The target is an SCP domain-containing protein from Pteriomorphia: MVRSHNALRQCHGCSDLSQAEDLSKDAQMWADIIAEKGFLQYSELSGRGENIIFLDTNGLDPTGAEVTKMWYGQQKFHDFNNPRWRKDTMNFSQVVWRSTSEIGVGVAKIKGRDKMVVVAQYRPAGNGNMPGEFRKNVPPPHQ

The starting binder is a nanobody, numbered sequentially along its chain: QVQLQESGGGLVQAGGSLRLSCAASGNVTFGLLAGWYRQAPGKEREFVAAITKDGGAYYADSVKGRFTISRDNAKNTVYLQMNSLKPEDTAVYYCASSLRNYWGQGTQVTVSS

Here is the predicted structure of the unmutated complex.
Amino acid sequence: MVRSHNALRQCHGCSDLSQAEDLSKDAQMWADIIAEKGFLQYSELSGRGENIIFLDTNGLDPTGAEVTKMWYGQQKFHDFNNPRWRKDTMNFSQVVWRSTSEIGVGVAKIKGRDKMVVVAQYRPAGNGNMPGEFRKNVPPPHQ
Amino acid sequence: QVQLQESGGGLVQAGGSLRLSCAASGNVTFGLLAGWYRQAPGKEREFVAAITKDGGAYYADSVKGRFTISRDNAKNTVYLQMNSLKPEDTAVYYCASSLRNYWGQGTQVTVSS
């Protein structure tokens, strides 16, 4: 997870993330909560960015690199010429958010199903939509 | 050094009540999430309840309506009020902010029929 984030962040000229144990503990507890609910709900924890995905496993758990690619794939909907917050790009923009420095990850299986949830939490939070924030924090990939 | 200490377990008859407490010591406070997990013999550890710093509470379906989680940020303490206890609630209860790093041995709750 962290290595795959950092490979993509380097492509955007952003510094590497480090794993924070307290973020991973919170992400794991949130993953357990929403696995019990069975549907996506963001934690809204103060000062935390958050990416969440529910996945069918079919007996084979996805890798952290595969999950990262799913979130990063939202880049295809992002307009680098008019960067701003969008619901359909918010996973991508958090992966590459320049000022974010830390990540934590939690994973939970959904009882009685071949499904799982992955929660990533980030600090400082990305996706702030003050003027200029997206242009500064979501740079285009290297040219 | 960080320590979480669970207390309040014991033997109780079905339909009874217990209140669990978890205290954090030192300069450590509970983070944005704190919660309770339990593990019955021969079973996997399972989520019971969690509470956010601002008081939002979440429960496993098996305990919803019977258990109430609360926290006292000034005392660095998290509580689990367990009402209408069932034999199926028999387990060791762990206070934690994660599944991996439980402090202490937990507190045993045994519900007899």

None of the binders described here has been made or assayed, so every structure and every effect on binding is a prediction.

The first variant carries G56R, in the binder's CDR2, and predicted affinity rises sharply. Glycine has no side chain and makes no lasting contact with the target from this position. Arginine reaches a target loop and hydrogen bonds to the backbone of S43 and E44. Its long side chain ends in a group rich in hydrogen bond donors, a good match for exposed backbone carbonyls, and this new attachment probably accounts for the gain. The variant becomes the reference, the best design so far and the one on which further edits are made.

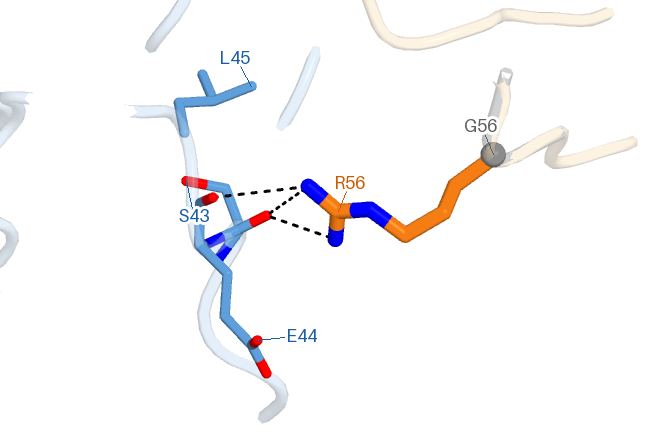
G56R beside target S43, E44 and L45, with the old side chain in gray, the new one in orange and the target's residues in blue. Here and below, any dashes link polar atoms that lie close in one sampled model; the discussion ignores those that don't recur across predictions.

With A34V+T52R+L99Y, predicted affinity falls. In CDR1, V34 only grazes target M29, as the alanine did. In CDR3, Y99 gives up the leucine's faint contact with target D22 and K25. In CDR2, T52 had rested against target L45, whereas R52 hydrogen bonds to the backbone of S43 and E44, the stretch that binder R56 already uses.

R56 loses its bond to S43, which suggests that the arginines compete. Binder L32 also leaves target R48, and binder L33 leaves target D26. The blame cannot be assigned to any one edit, and none is kept.

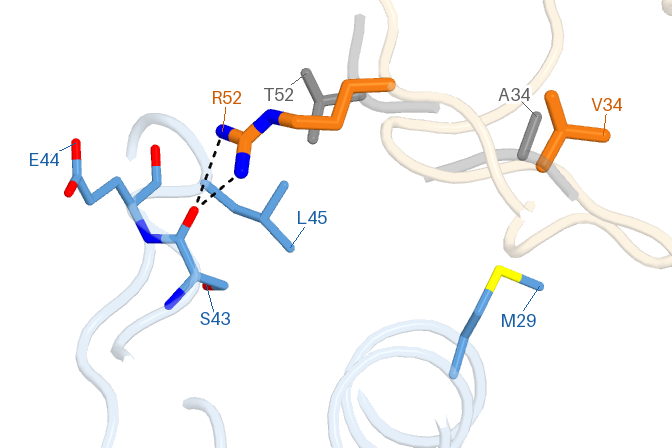
T52R and A34V with target M29, S43, E44 and L45.

L32T, in CDR1, makes predicted affinity fall steeply. The leucine lies against target L45 and R48. Threonine stays on L45 and trades the packing on R48 for a hydrogen bond, while binder A50 loses contact with target M29. A polar group pays a price for shedding water, and an exposed hydrogen bond may not repay it, but these modest changes do not fully explain so large a loss. L32 stays.

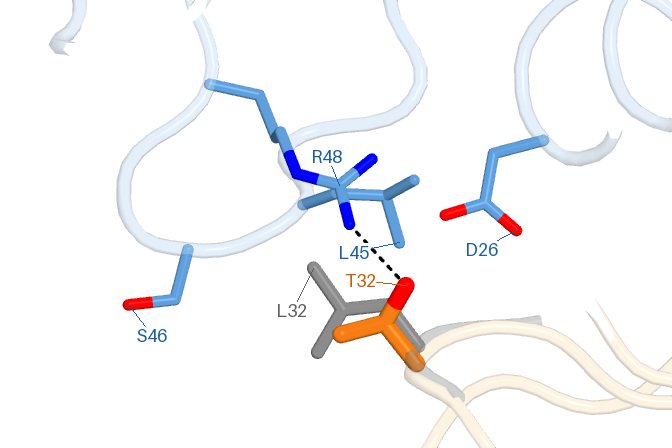
L32T with target D26, L45, S46 and R48.

Placing an aromatic ring at the same position, L32F, also brings a large fall in predicted affinity. Phenylalanine keeps the contacts with target L45 and R48 and adds S46, but binder A50 again comes away from target M29. One possible reading is that the rigid ring shifts how the binder sits against the neighboring helix. Touching more of the target is no guarantee of a better fit, and the reference is unchanged.

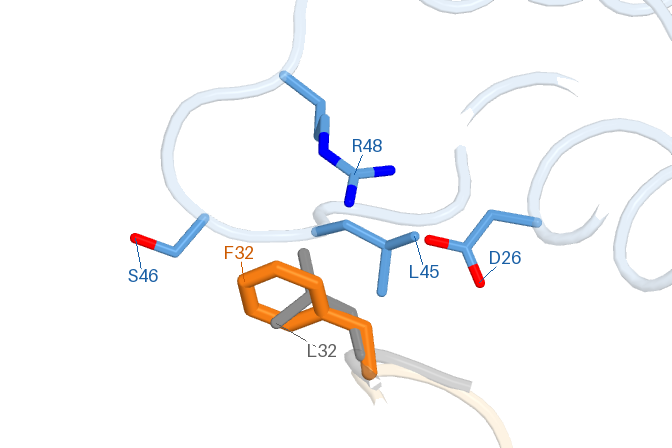
L32F with target D26, L45, S46 and R48.

Predicted affinity rises with R100G+Y102W, both in CDR3. Neither original residue holds a steady contact with the target. Now the backbone of G100 hydrogen bonds to target K25, and W102 lies against K25 and Q28. Elsewhere, binder A60 comes into contact with target E36.

Glycine may let the loop bend toward the helix, and removing an arginine takes a positive charge away from the vicinity of K25. Tryptophan offers a broad face for the carbon portions of lysine and glutamine side chains. Either edit could be responsible, and both pass into the reference.

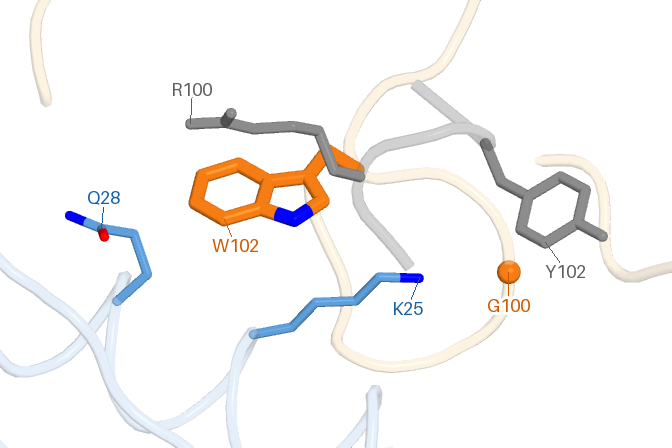
Y102W and R100G with target K25 and Q28, the old binder laid onto the new pose.

The next variant is L32F+G100A, for which predicted affinity falls. F32 again covers target L45, S46 and R48, where leucine covered L45 and R48. A100 preserves the backbone hydrogen bond to target K25, so that bond does not strictly require glycine. Because L32F was harmful alone on the earlier reference, it is the likelier cause, and the effect of alanine remains uncertain. Both edits are dropped.

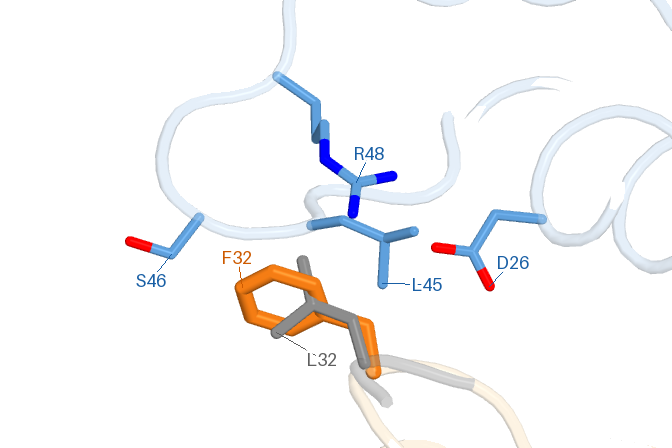
L32F shown against target D26, L45, S46 and R48.

When CDR3 receives L99K, predicted affinity rises. In the current reference the leucine has no stable partner on the target, whereas lysine forms a salt bridge with target D22. Binder W102 also extends its contact to target M29. A flexible, positively charged side chain seems better suited to this acidic spot on the helix than an idle hydrophobic one. K99 is carried forward.

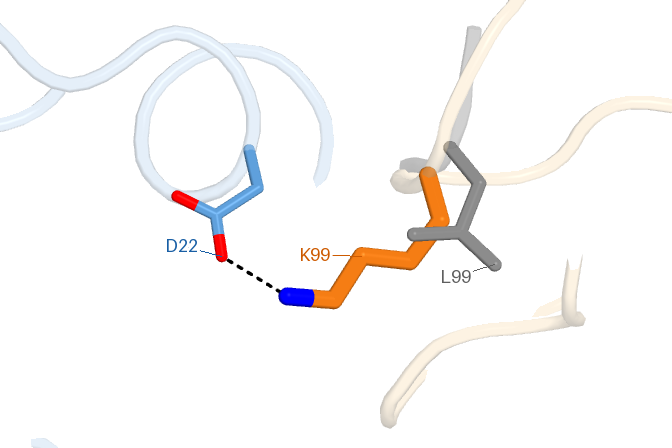
L99K with target D22.

Y58K+S98N sends predicted affinity far below that of the reference. Before the edits, Y58 in CDR2 rests on target W30, I33 and K37, and S98 in CDR3 touches target D22 and hydrogen bonds to D26. The variant cannot be placed reliably on the target, so its new contacts are unknown. Lysine would put a charge on a largely hydrophobic patch and near target K37, while asparagine would alter the reach of the bond to D26. Either could do harm, and neither is retained.

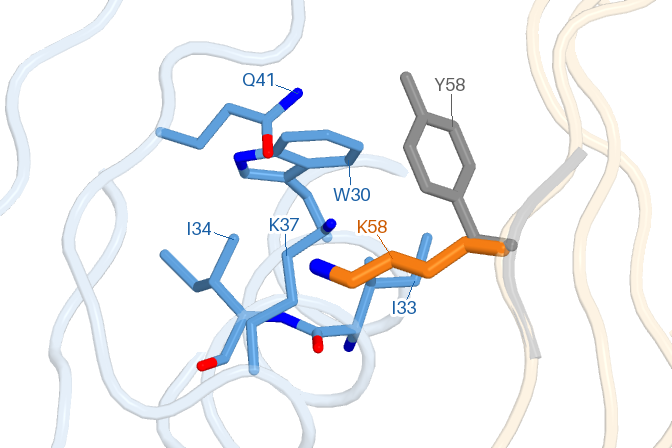
Y58K with target W30, I33, I34, K37 and Q41, the variant laid onto the earlier design's pose.

For L32A+R56T+K99R, predicted affinity falls. A32 still touches target L45 but no longer reaches R48. T56 loses the hydrogen bonds to the backbone of target S43 and E44. R99, although still positive, merely brushes target K25 and does not reproduce the salt bridge with D22. Binder L33 gains a backbone hydrogen bond to target D26, and binder S98 stops touching D22.

The variant gives up the interactions that arrived with G56R and L99K, which plausibly explains the decline, although this comparison cannot separate the edits. The reference stands.

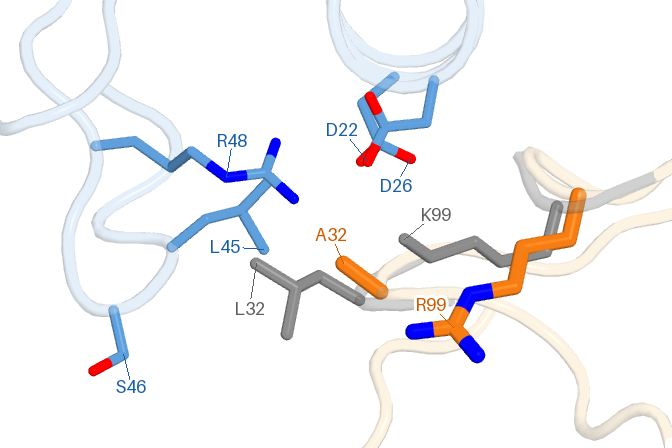
L32A and K99R with target D22, D26, L45, S46 and R48.

T52F, in CDR2, likewise makes predicted affinity fall. The threonine is only just in contact with target L45, while phenylalanine settles against W30, S43 and L45. That looks attractive locally, but binder R56 loses its bond to the backbone of target E44, Y58 loses target K37, and L32 loses target R48. Arginine at position 52 also came with a lost R56 bond, so a large side chain here appears to crowd useful neighbors. T52 is kept.

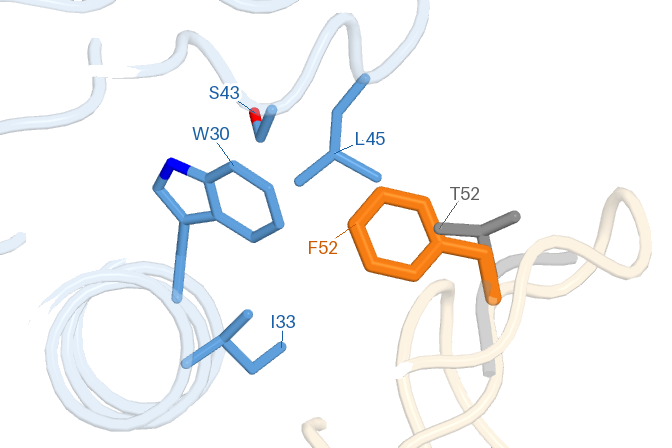
T52F with target W30, I33, S43 and L45.

Predicted affinity is essentially unchanged by L33M, in CDR1. Methionine lies against target D26, M29 and L45, just as leucine does, and binder T52 sits more firmly on L45. The two side chains are hydrophobic and similar in volume, and this site seems to accept either. With no clear gain, the reference retains L33.

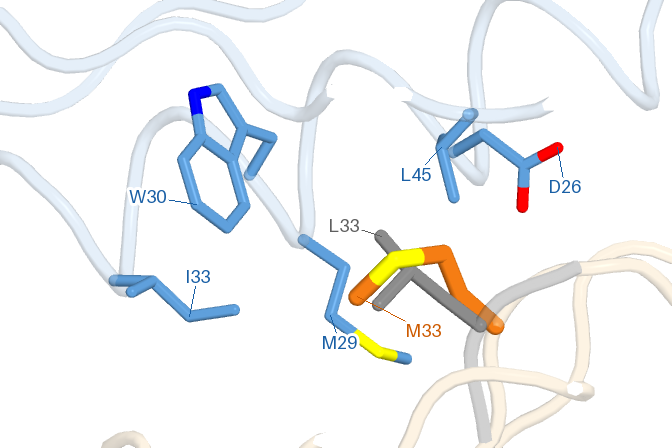
L33M with target D26, M29, W30, I33 and L45.

L32A on its own leaves predicted affinity about level. Alanine keeps target L45 and gives up R48. Binder L33 gains a backbone hydrogen bond to target D26, while binder K99 loses its salt bridge with target D22, and these changes may offset each other.

The contact with R48 therefore looks dispensable, and the earlier losses with threonine and phenylalanine probably reflect what those side chains introduce more than the absence of leucine. The edit is not adopted at this step.

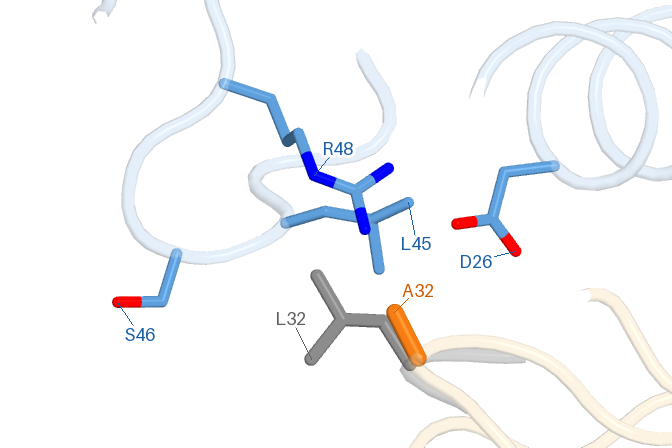
L32A with target D26, L45, S46 and R48.

With Y58L, predicted affinity falls a long way. Leucine still meets target W30 and I33 but does not reach K37 as tyrosine does. In addition, framework residue F47 of the binder loses target E36, and R56 loses its bond to the backbone of target E44. Hydrophobic character alone is evidently not enough. The long, flat tyrosine probably both spans this patch and helps hold the surrounding residues in place, in keeping with the poor result of the variant containing K58. Y58 remains.

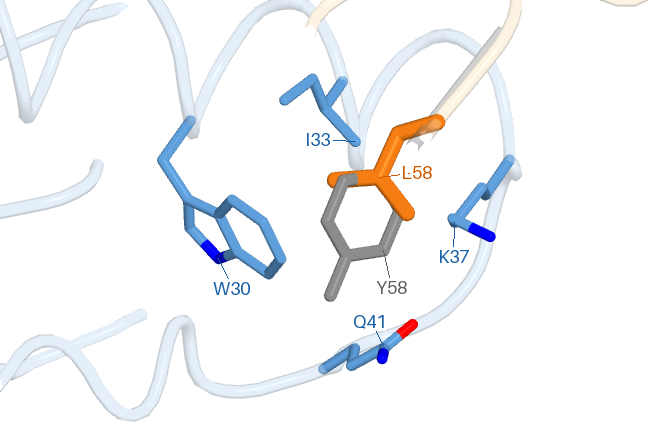
Y58L with target W30, I33, K37 and Q41.

Tried alone, R56T makes predicted affinity fall. Threonine can form hydrogen bonds, but it appears too short to reach the backbone of target S43 and E44, and it finds no other steady partner. No other contact changes, which supports the view that the arginine's own bonds matter. This edit could also be enough to explain the decline with L32A+R56T+K99R. The reference keeps R56.

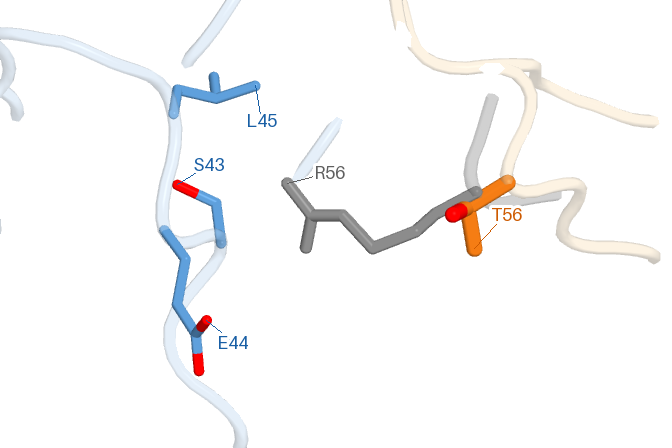
R56T with target S43, E44 and L45.

Combining L32A+L33M+A96V, the next variant shows a rise in predicted affinity. A32 holds on to target L45 without R48, and M33 maintains the leucine's contacts with target D26, M29 and L45. At the base of CDR3, where alanine scarcely reached target M29, valine now presses against it. Binder T52 firms up on target L45, while S98 loses its packing on target D22.

L32A and L33M were each neutral alone, which points toward valine filling space beside M29. However, A96V is never tried by itself, and the edits may depend on each other. All three enter the reference.

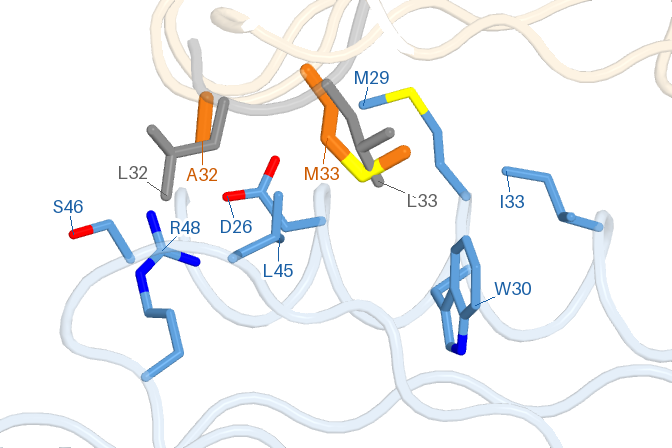
L33M and L32A with target D26, M29, W30, I33, L45, S46 and R48.

A steep fall in predicted affinity follows G35N+R56L+G100E. In the reference, binder G35 lightly touches target M29, R56 bonds to the backbone of target S43 and E44, and the G100 backbone bonds to target K25. No dependable binding arrangement emerges for the variant, so any explanation is tentative. A leucine side chain cannot make the arginine's hydrogen bonds, asparagine may crowd M29, and glutamate brings negative charge toward a helix bearing target D22 and D26. The edits are discarded.

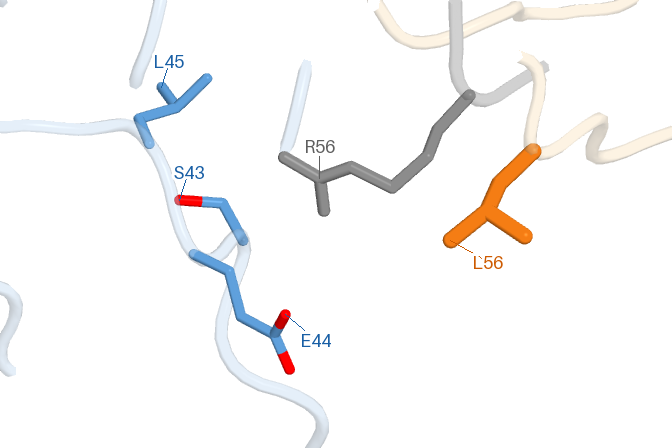
R56L with target S43, E44 and L45.

S98T adds just a methyl group in CDR3, and predicted affinity falls. Threonine preserves the serine's hydrogen bond to target D26 and adds packing on K25, D26 and M29, while binder A50 regains target M29. In exchange, binder M33 loses target D26, framework Y37 loses target M29, and K99 loses its salt bridge with target D22. The branched side chain seems to wedge into a tight spot and displace its neighbors, so S98 is retained.

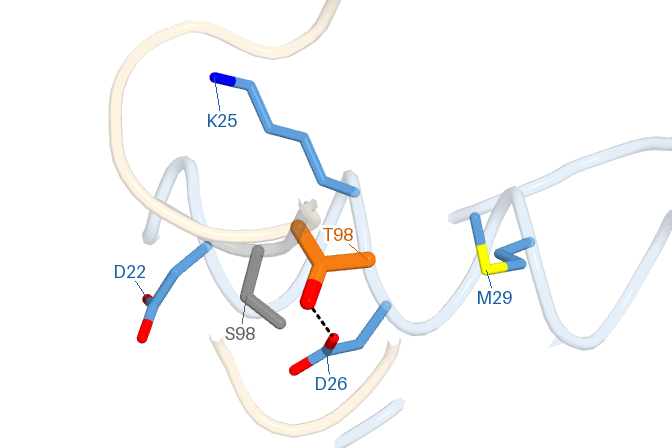
S98T with target D22, K25, D26 and M29.

The best design overall carries L32A+L33M+G56R+A96V+L99K+R100G+Y102W. Its predicted affinity is far above that of the starting nanobody, and its interface is modelled with confidence.

Its sequence is: QVQLQESGGGLVQAGGSLRLSCAASGNVTFGAMAGWYRQAPGKEREFVAAITKDGRAYYADSVKGRFTISRDNAKNTVYLQMNSLKPEDTAVYYCVSSKGNWWGQGTQVTVSS

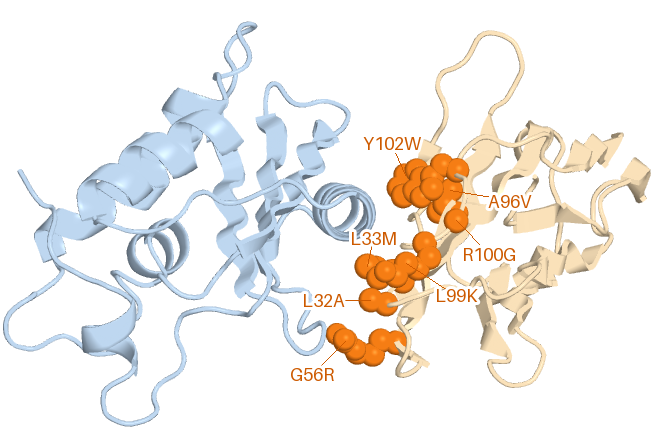
The whole final complex, with the target in pale blue, the binder in pale orange and the side chains that differ from the start as orange spheres.

The predictions favor a binder that covers the target's helical face around M29, W30 and I33 with well-fitted nonpolar side chains and makes polar contacts at its edges. Binder Y58 spans target W30, I33 and K37, and leucine is a poor substitute. Target M29 is surrounded by leucine or methionine at binder position 33, with V96 and W102 in the best design. Framework residues Y37 and F47 lie on target D32, and framework E46 pairs with target K111, although these binder positions were never varied.

At the edges, the predictions favor a long hydrogen bond donor, arginine, at binder position 56 for the backbone of target S43 and E44. They also favor lysine at 99 for target D22, a compact serine at 98 for target D26, and glycine at 100, paired with W102, beside target K25. Leucine or alanine suits position 32 next to target L45. The changes to avoid are threonine or phenylalanine at 32, bulk at 52, branching at 98, and the loss of R56 or Y58. On this surface, a new contact tends to lower predicted affinity when it comes at the expense of those its neighbors already make.